# Side-chain replacements in a minibinder against a bacterial DUF5615 protein

The target was a bacterial DUF5615 domain-containing protein.

Target sequence: MRIPKFITDVNVEKGVVDFLRDEGYDVKWVADLDVAMSDQRLLDLANKEQRILVTNDKDFGELTFLQKKLSVGIILIRIKGRKASDKVKLTKKLLQDHSDRLPNHFVVVSRTKFRFIPMGRSQ

Starting binder sequence: SMTPLEQLKDELKGIKKKLKEGMSKEEAQDYADVFYLLGDLFFAEMKGQKELKKKLTKALMALIKNPFSKEIAKEVIKYVKKVIKEYKKQQ

Backbone model:
């Protein structure tokens, strides 16, 4: 039974958050909670509540791999100069085709490819 | 499923192919992002590679700024190859 929960960074577009919620997922959005939330508090909340982090910020790579501060999973959306609807389309495809690969992975979403980088930790 | 080392080698093969065929600005950004993240993973597993990390990071930043430069893409390839070699030595 592994229905993922999400927490999305403040900079993730509302359209992506709305899509995830409309699909029935439990999503917390930092913009709804505390727009000044530190990265450390965000990671603490993601780990405590077992939420996959959704972000646009590749600097979470250091926090994940070097500092090992994230244990659940992460989706990094790296699509420049495109509408939220394009990000929604790719997120939908990721969840439809690869939802079983989200736990314990640093997932990189680009326009044409999903990459699944193992995080090396599990619960 | 693919191990992190197999994934790094596969990405290396990919950028070598694109260097030969021509690489778009978006593809250069994608490779820079993925090599940056894989770098974070591998340097966490290695000892004493501060200078290699600096050189790779600098080359990746240059690739983003100059996506059509074959010289910069070749530098990225060179440093990724060194990451693989050094990681294998420390196994």
């Amino acid at each position: 039974m592994r229905i993922p929960k999400f927490i999305t960074d403040v900079n993730v577009e509302k359209g992506v958050v709305d899509f995830l919620r409309d699909e029935g997922y439990d999503v917390k959005w930092v913009a709804d909670l505390d727009v000044a939330m530190s990265d450390q508090r965000l990671l603490d909340l993601a780990n405590k509540e077992q939420r996959i982090l959704v972000t646009n910020d590749k600097d979470f790579g250091e926090l994940t791999f070097l500092q090992k501060k994230l244990s659940v999973g992460i989706i990094l959306i790296r699509i420049k100069g495109r509408k939220a609807s394009d990000k929604v389309k790719l997120t939908k495809k990721l969840l439809q085709d690869h939802s079983d690969r989200l736990p314990n992975h640093f997932v990189v979403v680009s326009r044409t490819k999903f990459r699944f980088i193992p995080m090396g930790r599990s619960q | 499923s693919m191990t992190p080392l197999e994934q790094l080698k596969d990405e290396l093969k990919g950028i070598k192919k694109k260097l030969k065929e021509g690489m778009s600005k978006e593809e250069a950004q994608d490779y820079a992002d993925v090599f940056y993240l894989l770098g974070d993973l591998f340097f966490a597993e290695m000892k004493g590679q501060k200078e290699l990390k600096k050189k790779l990071t600098k080359a990746l930043m240059a690739l983003i700024k100059n996506p059509f430069s074959k010289e910069i893409a070749k530098e990225v390839i060179k440093y990724v190859k060194k990451v693989i070699k050094e990681y294998k030595k420390q196994q």

Every structure and every verdict on binding here came from computation, not from experiment.

## The N-terminus and the face of helix 2

The first trial, D30E in binder helix 2, performed about as well in silico as the starting design, which remained the template. The aspartate had only grazed target R78, S110 and R115. The longer glutamate rested against S110, and binder D40 picked up target L66, but neither contact brought a clear benefit.

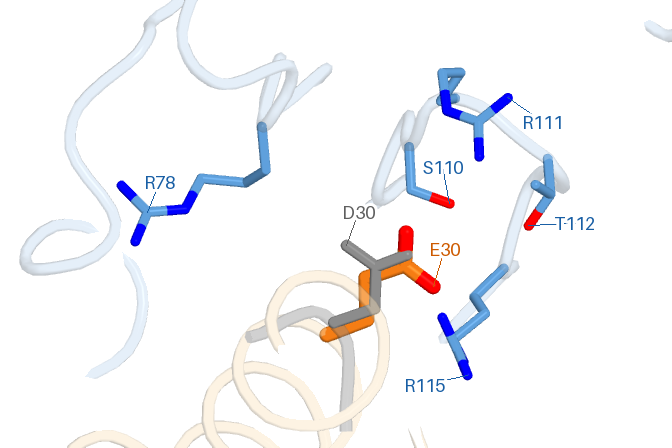
D30E, with the old side chain in gray, the new one in orange, and target R78, S110, R111, T112 and R115 in blue. Only one of the repeated predictions is pictured each time, with dashes for its possible hydrogen bonds; the text follows the consensus of the predictions, so the two can differ.

P4V, in helix 1, underperformed badly in silico. The proline had sat against target P118, whereas the valine met target F65 in a shifted pose. Binder L38 came away from target I117, and binder D40 lost its packing against target G61 and its hydrogen bond to the E62 backbone. The cost probably lay in this wider disturbance.

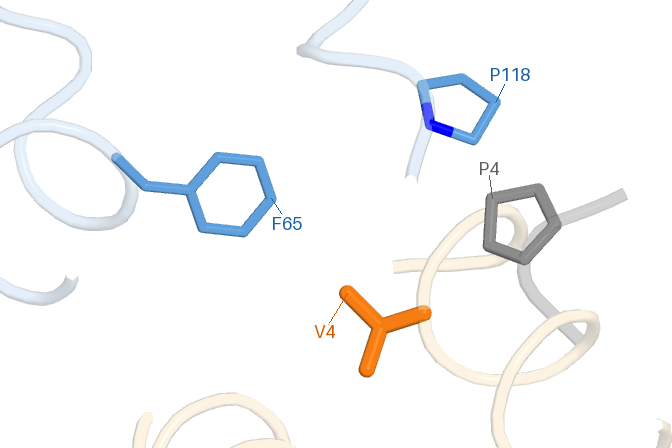
P4V beside target F65 and P118.

With M2I, in the N-terminal loop, the design was expected to be a much weaker binder. The methionine had made only glancing contact with target P118, yet the variant could not be placed reliably on the target. So slight a contact did not explain so large a loss.

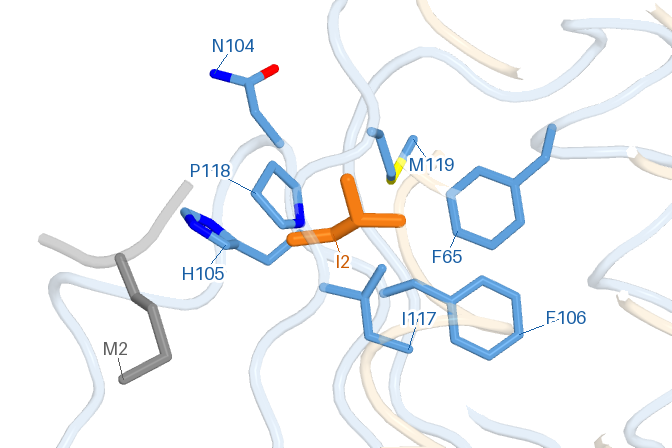
M2I laid onto the template's pose, with nearby target residues including F65, F106, I117 and P118.

The helix 2 replacement Y31D also underperformed by a wide margin in silico. The tyrosine had merely brushed target R115, and although an aspartate might in principle pair with that arginine, no dependable binding mode emerged. The ring may have supported the binder's own structure, a job for which a small, charged side chain is poorly suited.

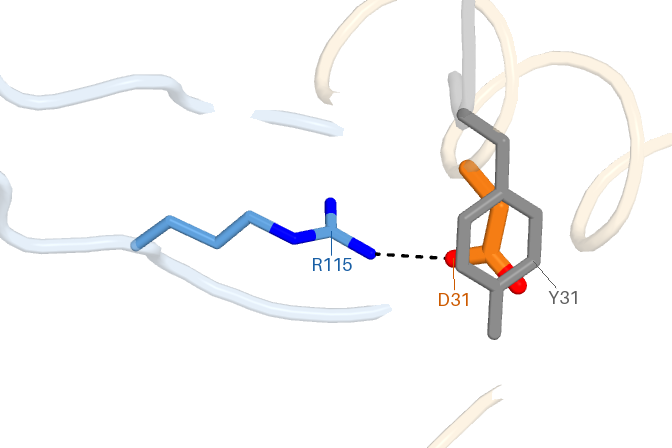
Y31D next to target R115.

Further along the helix, D40L gave what was expected to be a far weaker binder. The aspartate had lain against target G61 and F65 and hydrogen-bonded to the backbone of E62. With leucine, the position of the binder became uncertain. Leucine can pack but its side chain cannot hydrogen-bond, so the polar contact was probably what mattered.

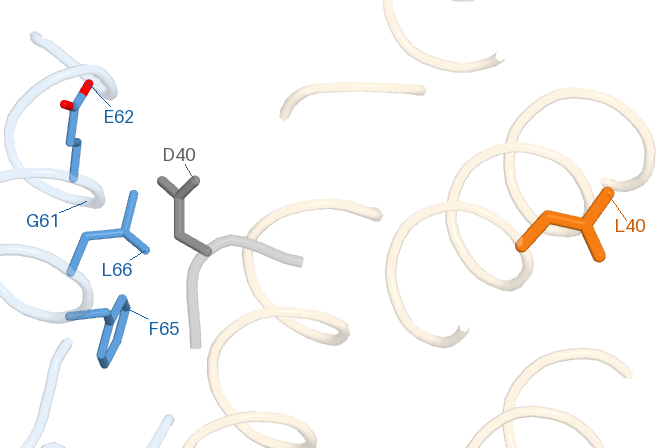
D40L superimposed on the template's pose, with target G61, E62, F65 and L66.

## Helix 3

I64W severely underperformed the template in silico. The isoleucine had no persistent contact with the target, and the tryptophan variant yielded no trustworthy complex. The interface offered no explanation, though the bulky indole may have disrupted packing between the binder's helices.

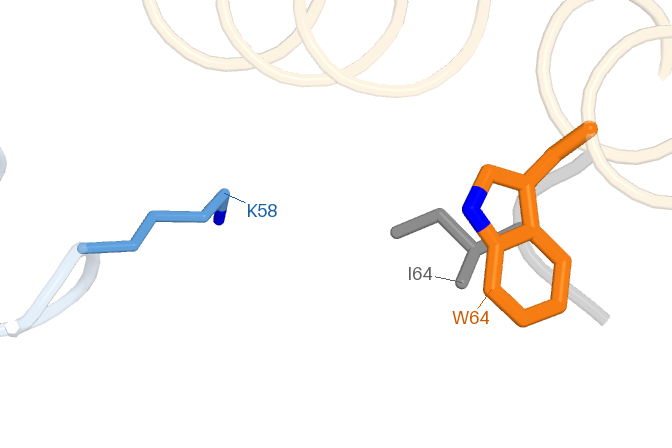
I64W, shown with target K58.

M61K outperformed the starting design in silico and became the template. Neither the methionine nor the lysine held a steady contact with the target, so direct interactions did not account for the gain. Lysine adds positive charge and suits an exposed helix surface, but any benefit from that was conjecture.

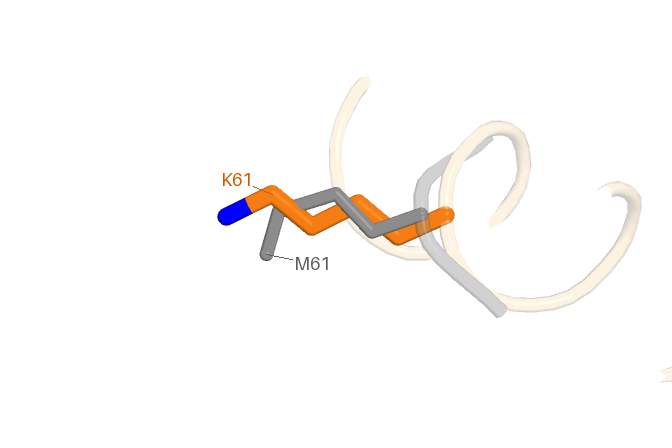
M61K, with no target residue near enough to be drawn.

## Around target R115, I117 and P118

On the M61K template, L38V in helix 2 was expected to make a much weaker binder. Valine still reached target I117, as leucine had, but the salt bridge between binder D33 and target K58 disappeared. Being shorter, branched at the beta carbon and less comfortable in a helix, valine may have kept the contact while seating the helix less well.

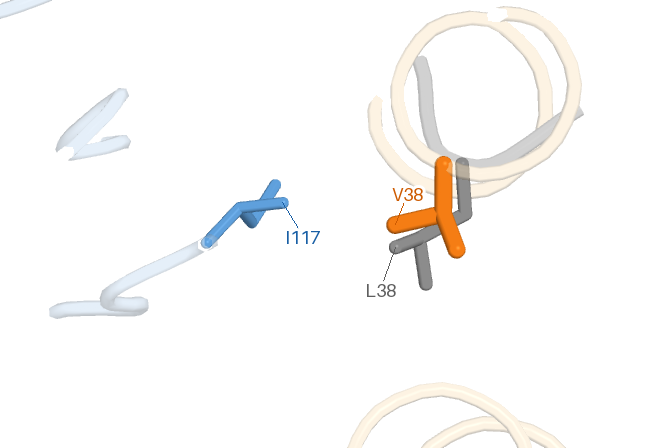
L38V alongside target I117.

Y31W made little difference in silico and was not carried forward. Like the tyrosine, the tryptophan only skimmed target R115. Set beside Y31D, this suggested that the position needed a large or aromatic side chain, with no particular requirement for the tyrosine hydroxyl.

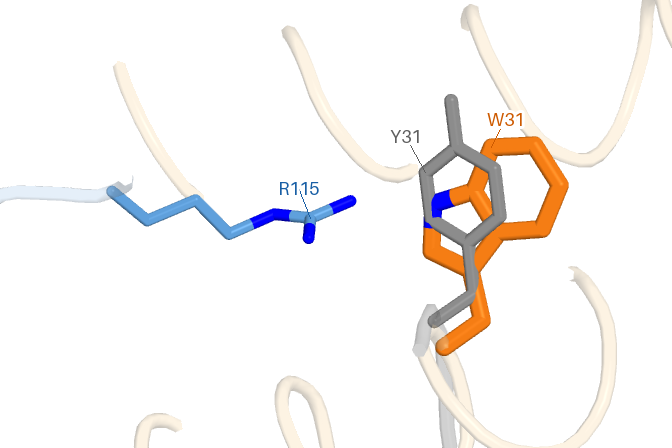
Y31W and the neighboring target R115.

In the next trial, L37Q underperformed heavily in silico. The leucine had packed against target F106 and I117. Glutamine kept those partners and added packing and a hydrogen bond with target Q67, but the pose moved. Binder V34, Y36 and L41 gained contacts with target I117, T64 and P118, respectively, while binder P4, Q7 and E26 lost their packing against target P118, I117 and R111. The new contacts apparently could not pay for putting a polar amide against a hydrophobic patch.

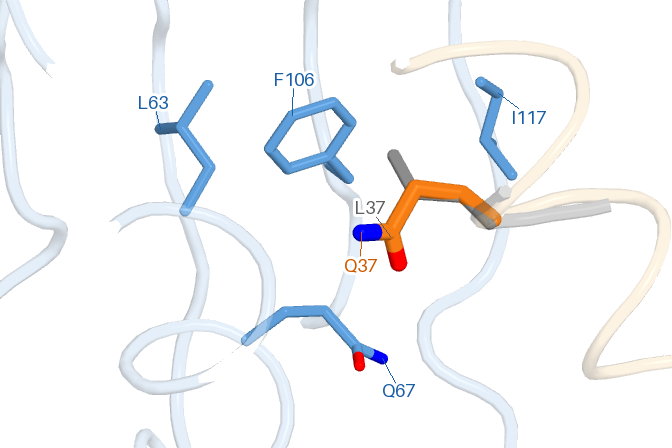
L37Q with target L63, Q67, F106 and I117, the old binder laid onto the new pose.

A far weaker binder was also expected from P4F. As with valine, the new side chain met target F65 instead of P118, and the binder shifted. This time the salt bridges from binder D33 to target K58 and from binder E45 to target K68 were lost, along with the contact between binder A44 and target L66. Since small and large hydrophobic replacements fared alike, proline's particular shape at the start of helix 1 seemed important in this pose.

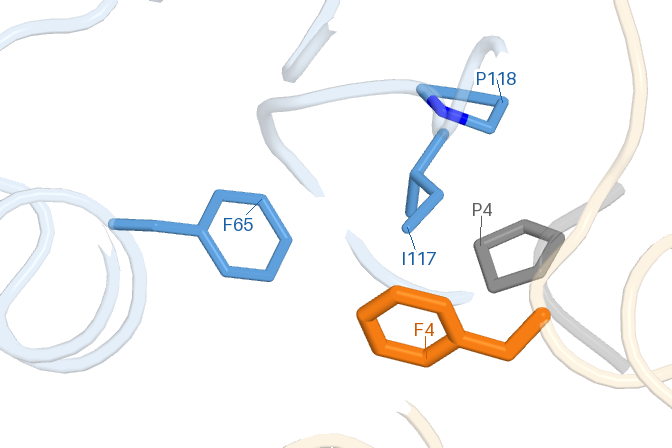
P4F among target F65, I117 and P118.

D30P underperformed the template in silico. Where the aspartate had lightly touched target R78, S110 and R115, the proline settled against S110. Binder V34 gained target V108, but binder D33 lost its salt bridge to target K58. Glutamate had reached S110 without penalty, so the likelier culprit was proline's backbone, which lacks an amide hydrogen and tends to distort a helix.

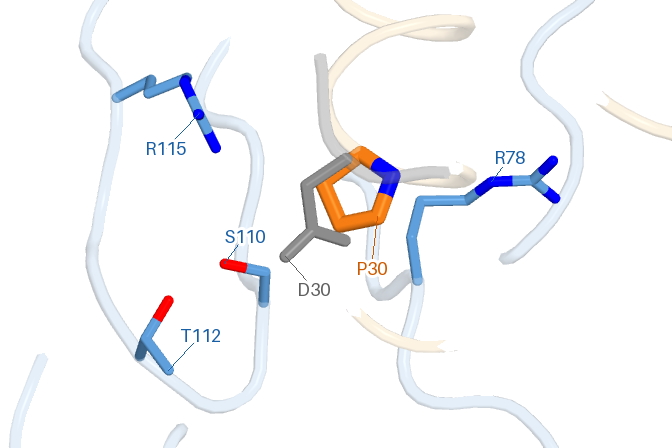
D30P with target R78, S110, T112 and R115.

The helix 1 replacement E11H was expected to bind much more weakly. The glutamate had lain along target R115 and formed a salt bridge with it, whereas the histidine variant found no convincing placement. Histidine is mostly uncharged at neutral pH, and the result suggested that the charge pair helped hold helix 1 against the target strand.

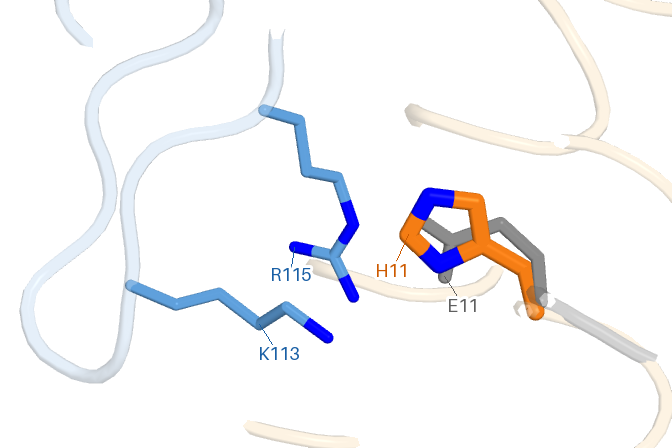
E11H overlaid on the template's pose, with target K113 and R115.

## The edge near target F65 and L66

L41R, in helix 2, came out about level in silico, and the template stayed as it was. Arginine preserved leucine's contact with target F65, added I117 and hydrogen-bonded to the backbone of P118. Elsewhere, binder Y36 gained a hydrogen bond to target D59, while binder E45 lost its salt bridge to target K68. Arginine's aliphatic stem probably stood in for leucine, with the other gains and losses roughly cancelling.

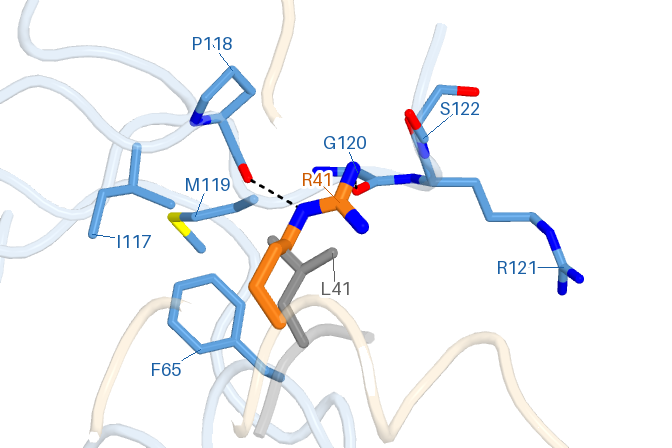
L41R with target F65 and the stretch from I117 to S122.

A44S was expected to be neither a stronger nor a weaker binder, and it too was left behind. Serine retained alanine's packing against target L66 and added a hydrogen bond to the backbone of F65. A hydroxyl must give up water to make such a bond, which may be why it brought no net advantage.

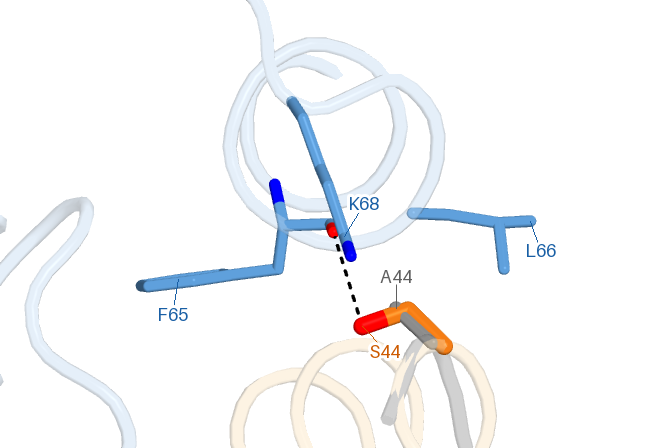
A44S near target F65, L66 and K68.

K53I, in helix 3, underperformed in silico. The lysine had been in marginal contact with target L66, while the isoleucine had no regular partner and the pose changed. Binder E27 now met target T112, and binder D30 hydrogen-bonded to the backbones of target R111 and T112. In exchange, binder P4 left target P118, and binder D33 lost its salt bridges to target K58 and R78. The trade appeared unfavorable, though the contacts did not reveal why a peripheral replacement set it off.

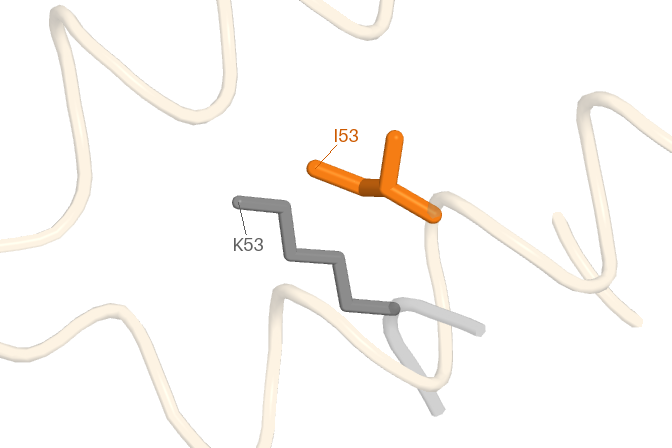
K53I with the old binder laid onto the new pose and no target residue close enough to be drawn.

## The surface around target F60, L63 and R78

D33I, in helix 2, was expected to be a stronger binder, and M61K+D33I became the template. The aspartate had formed salt bridges with target K58 and R78, whereas the isoleucine packed against L63 and R78. As the binder repositioned, its D30 took over the salt bridge to target R78, its V34 met target V108, and its Y36 met target F60. Binder P4, E26 and L41 gave up their packing against target P118, R111 and F65, respectively.

The likely advantage was that a nonpolar side chain covered target L63 while R78 still had an acidic partner. The result also argued against blaming the earlier losses solely on the missing salt bridge to target K58, since this variant did well without it.

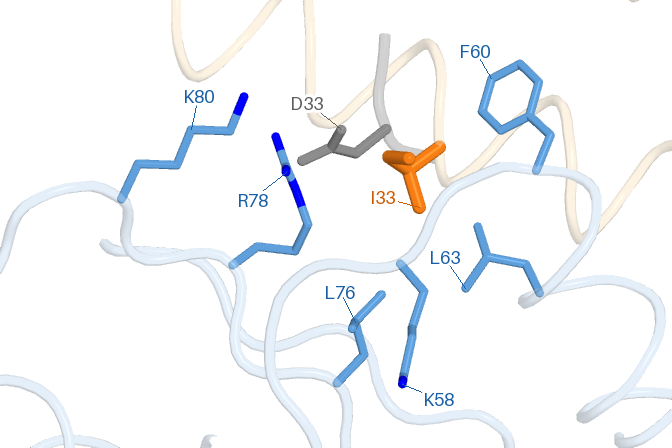
D33I among target K58, F60, L63, L76, R78 and K80.

On that template, T57E in helix 3 performed much the same in silico and was not retained. Threonine and glutamate each only grazed target F60, so the added length and charge seemed to find nothing useful to engage.

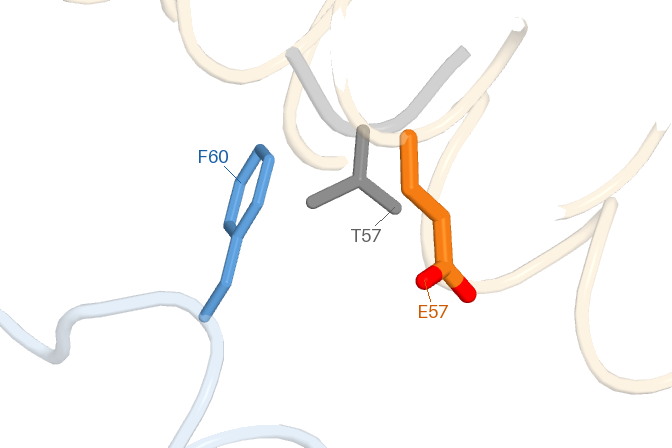
T57E beside target F60.

## The interface as a whole

The best design overall was M61K+D33I. It far outperformed the starting design in silico, and its interface was predicted with confidence.

Final binder sequence: SMTPLEQLKDELKGIKKKLKEGMSKEEAQDYAIVFYLLGDLFFAEMKGQKELKKKLTKALKALIKNPFSKEIAKEVIKYVKKVIKEYKKQQ

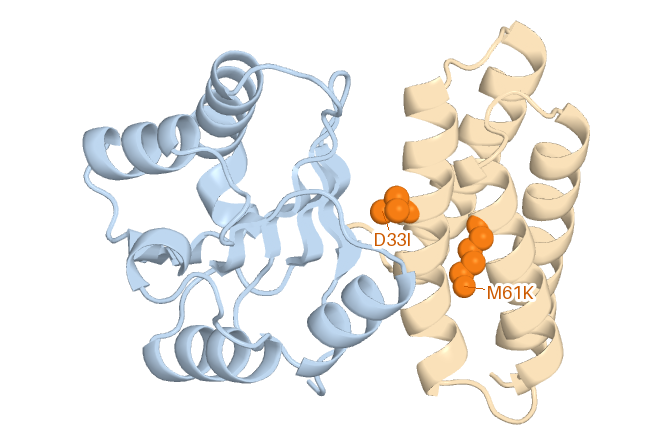
The whole final complex, with the target in pale blue, the binder in pale orange, and the replaced binder side chains I33 and K61 as orange spheres.

The predictions favored a binder that presented a hydrophobic face along helix 2. Binder I33 lay against target L63 and R78, and binder V34 against target V108, R115 and I117. Binder L37 covered target F106 and I117, with a backbone hydrogen bond to Q67, while binder L38 and L41 met target I117 and P118, respectively. Binder Y36 combined packing against target F60 and L63 with hydrogen bonds to the F60 backbone and T64. Binder L60 and K61 also closed around target F60, although the lysine had shown no such contact when first introduced.

Around that face, the predictions favored well-placed polar partners. Acidic side chains at binder positions 11 and 30 paired with target R115 and R78, respectively, and binder Q7 hydrogen-bonded to the backbone of target F116. Binder D40 remained a hydrogen-bonding residue, now partnered with target T64. On the templates where they were tried, glutamate at binder positions 30 and 57, tryptophan at 31, arginine at 41 and serine at 44 were tolerated without clear gain.

The predictions argued against making binder L37 polar, shortening L38, removing the carboxylate of E11 or D40, exchanging the ring of Y31 for a small acid, or putting proline at position 30. They also favored leaving binder M2, P4, K53 and I64 alone, although these were tested only before D33I changed the pose and none was a steady contact in the final complex. Extra hydrogen bonds alone did not improve predicted binding. What fared best was nonpolar packing over the target's hydrophobic surface, with acidic partners kept for its R78 and R115.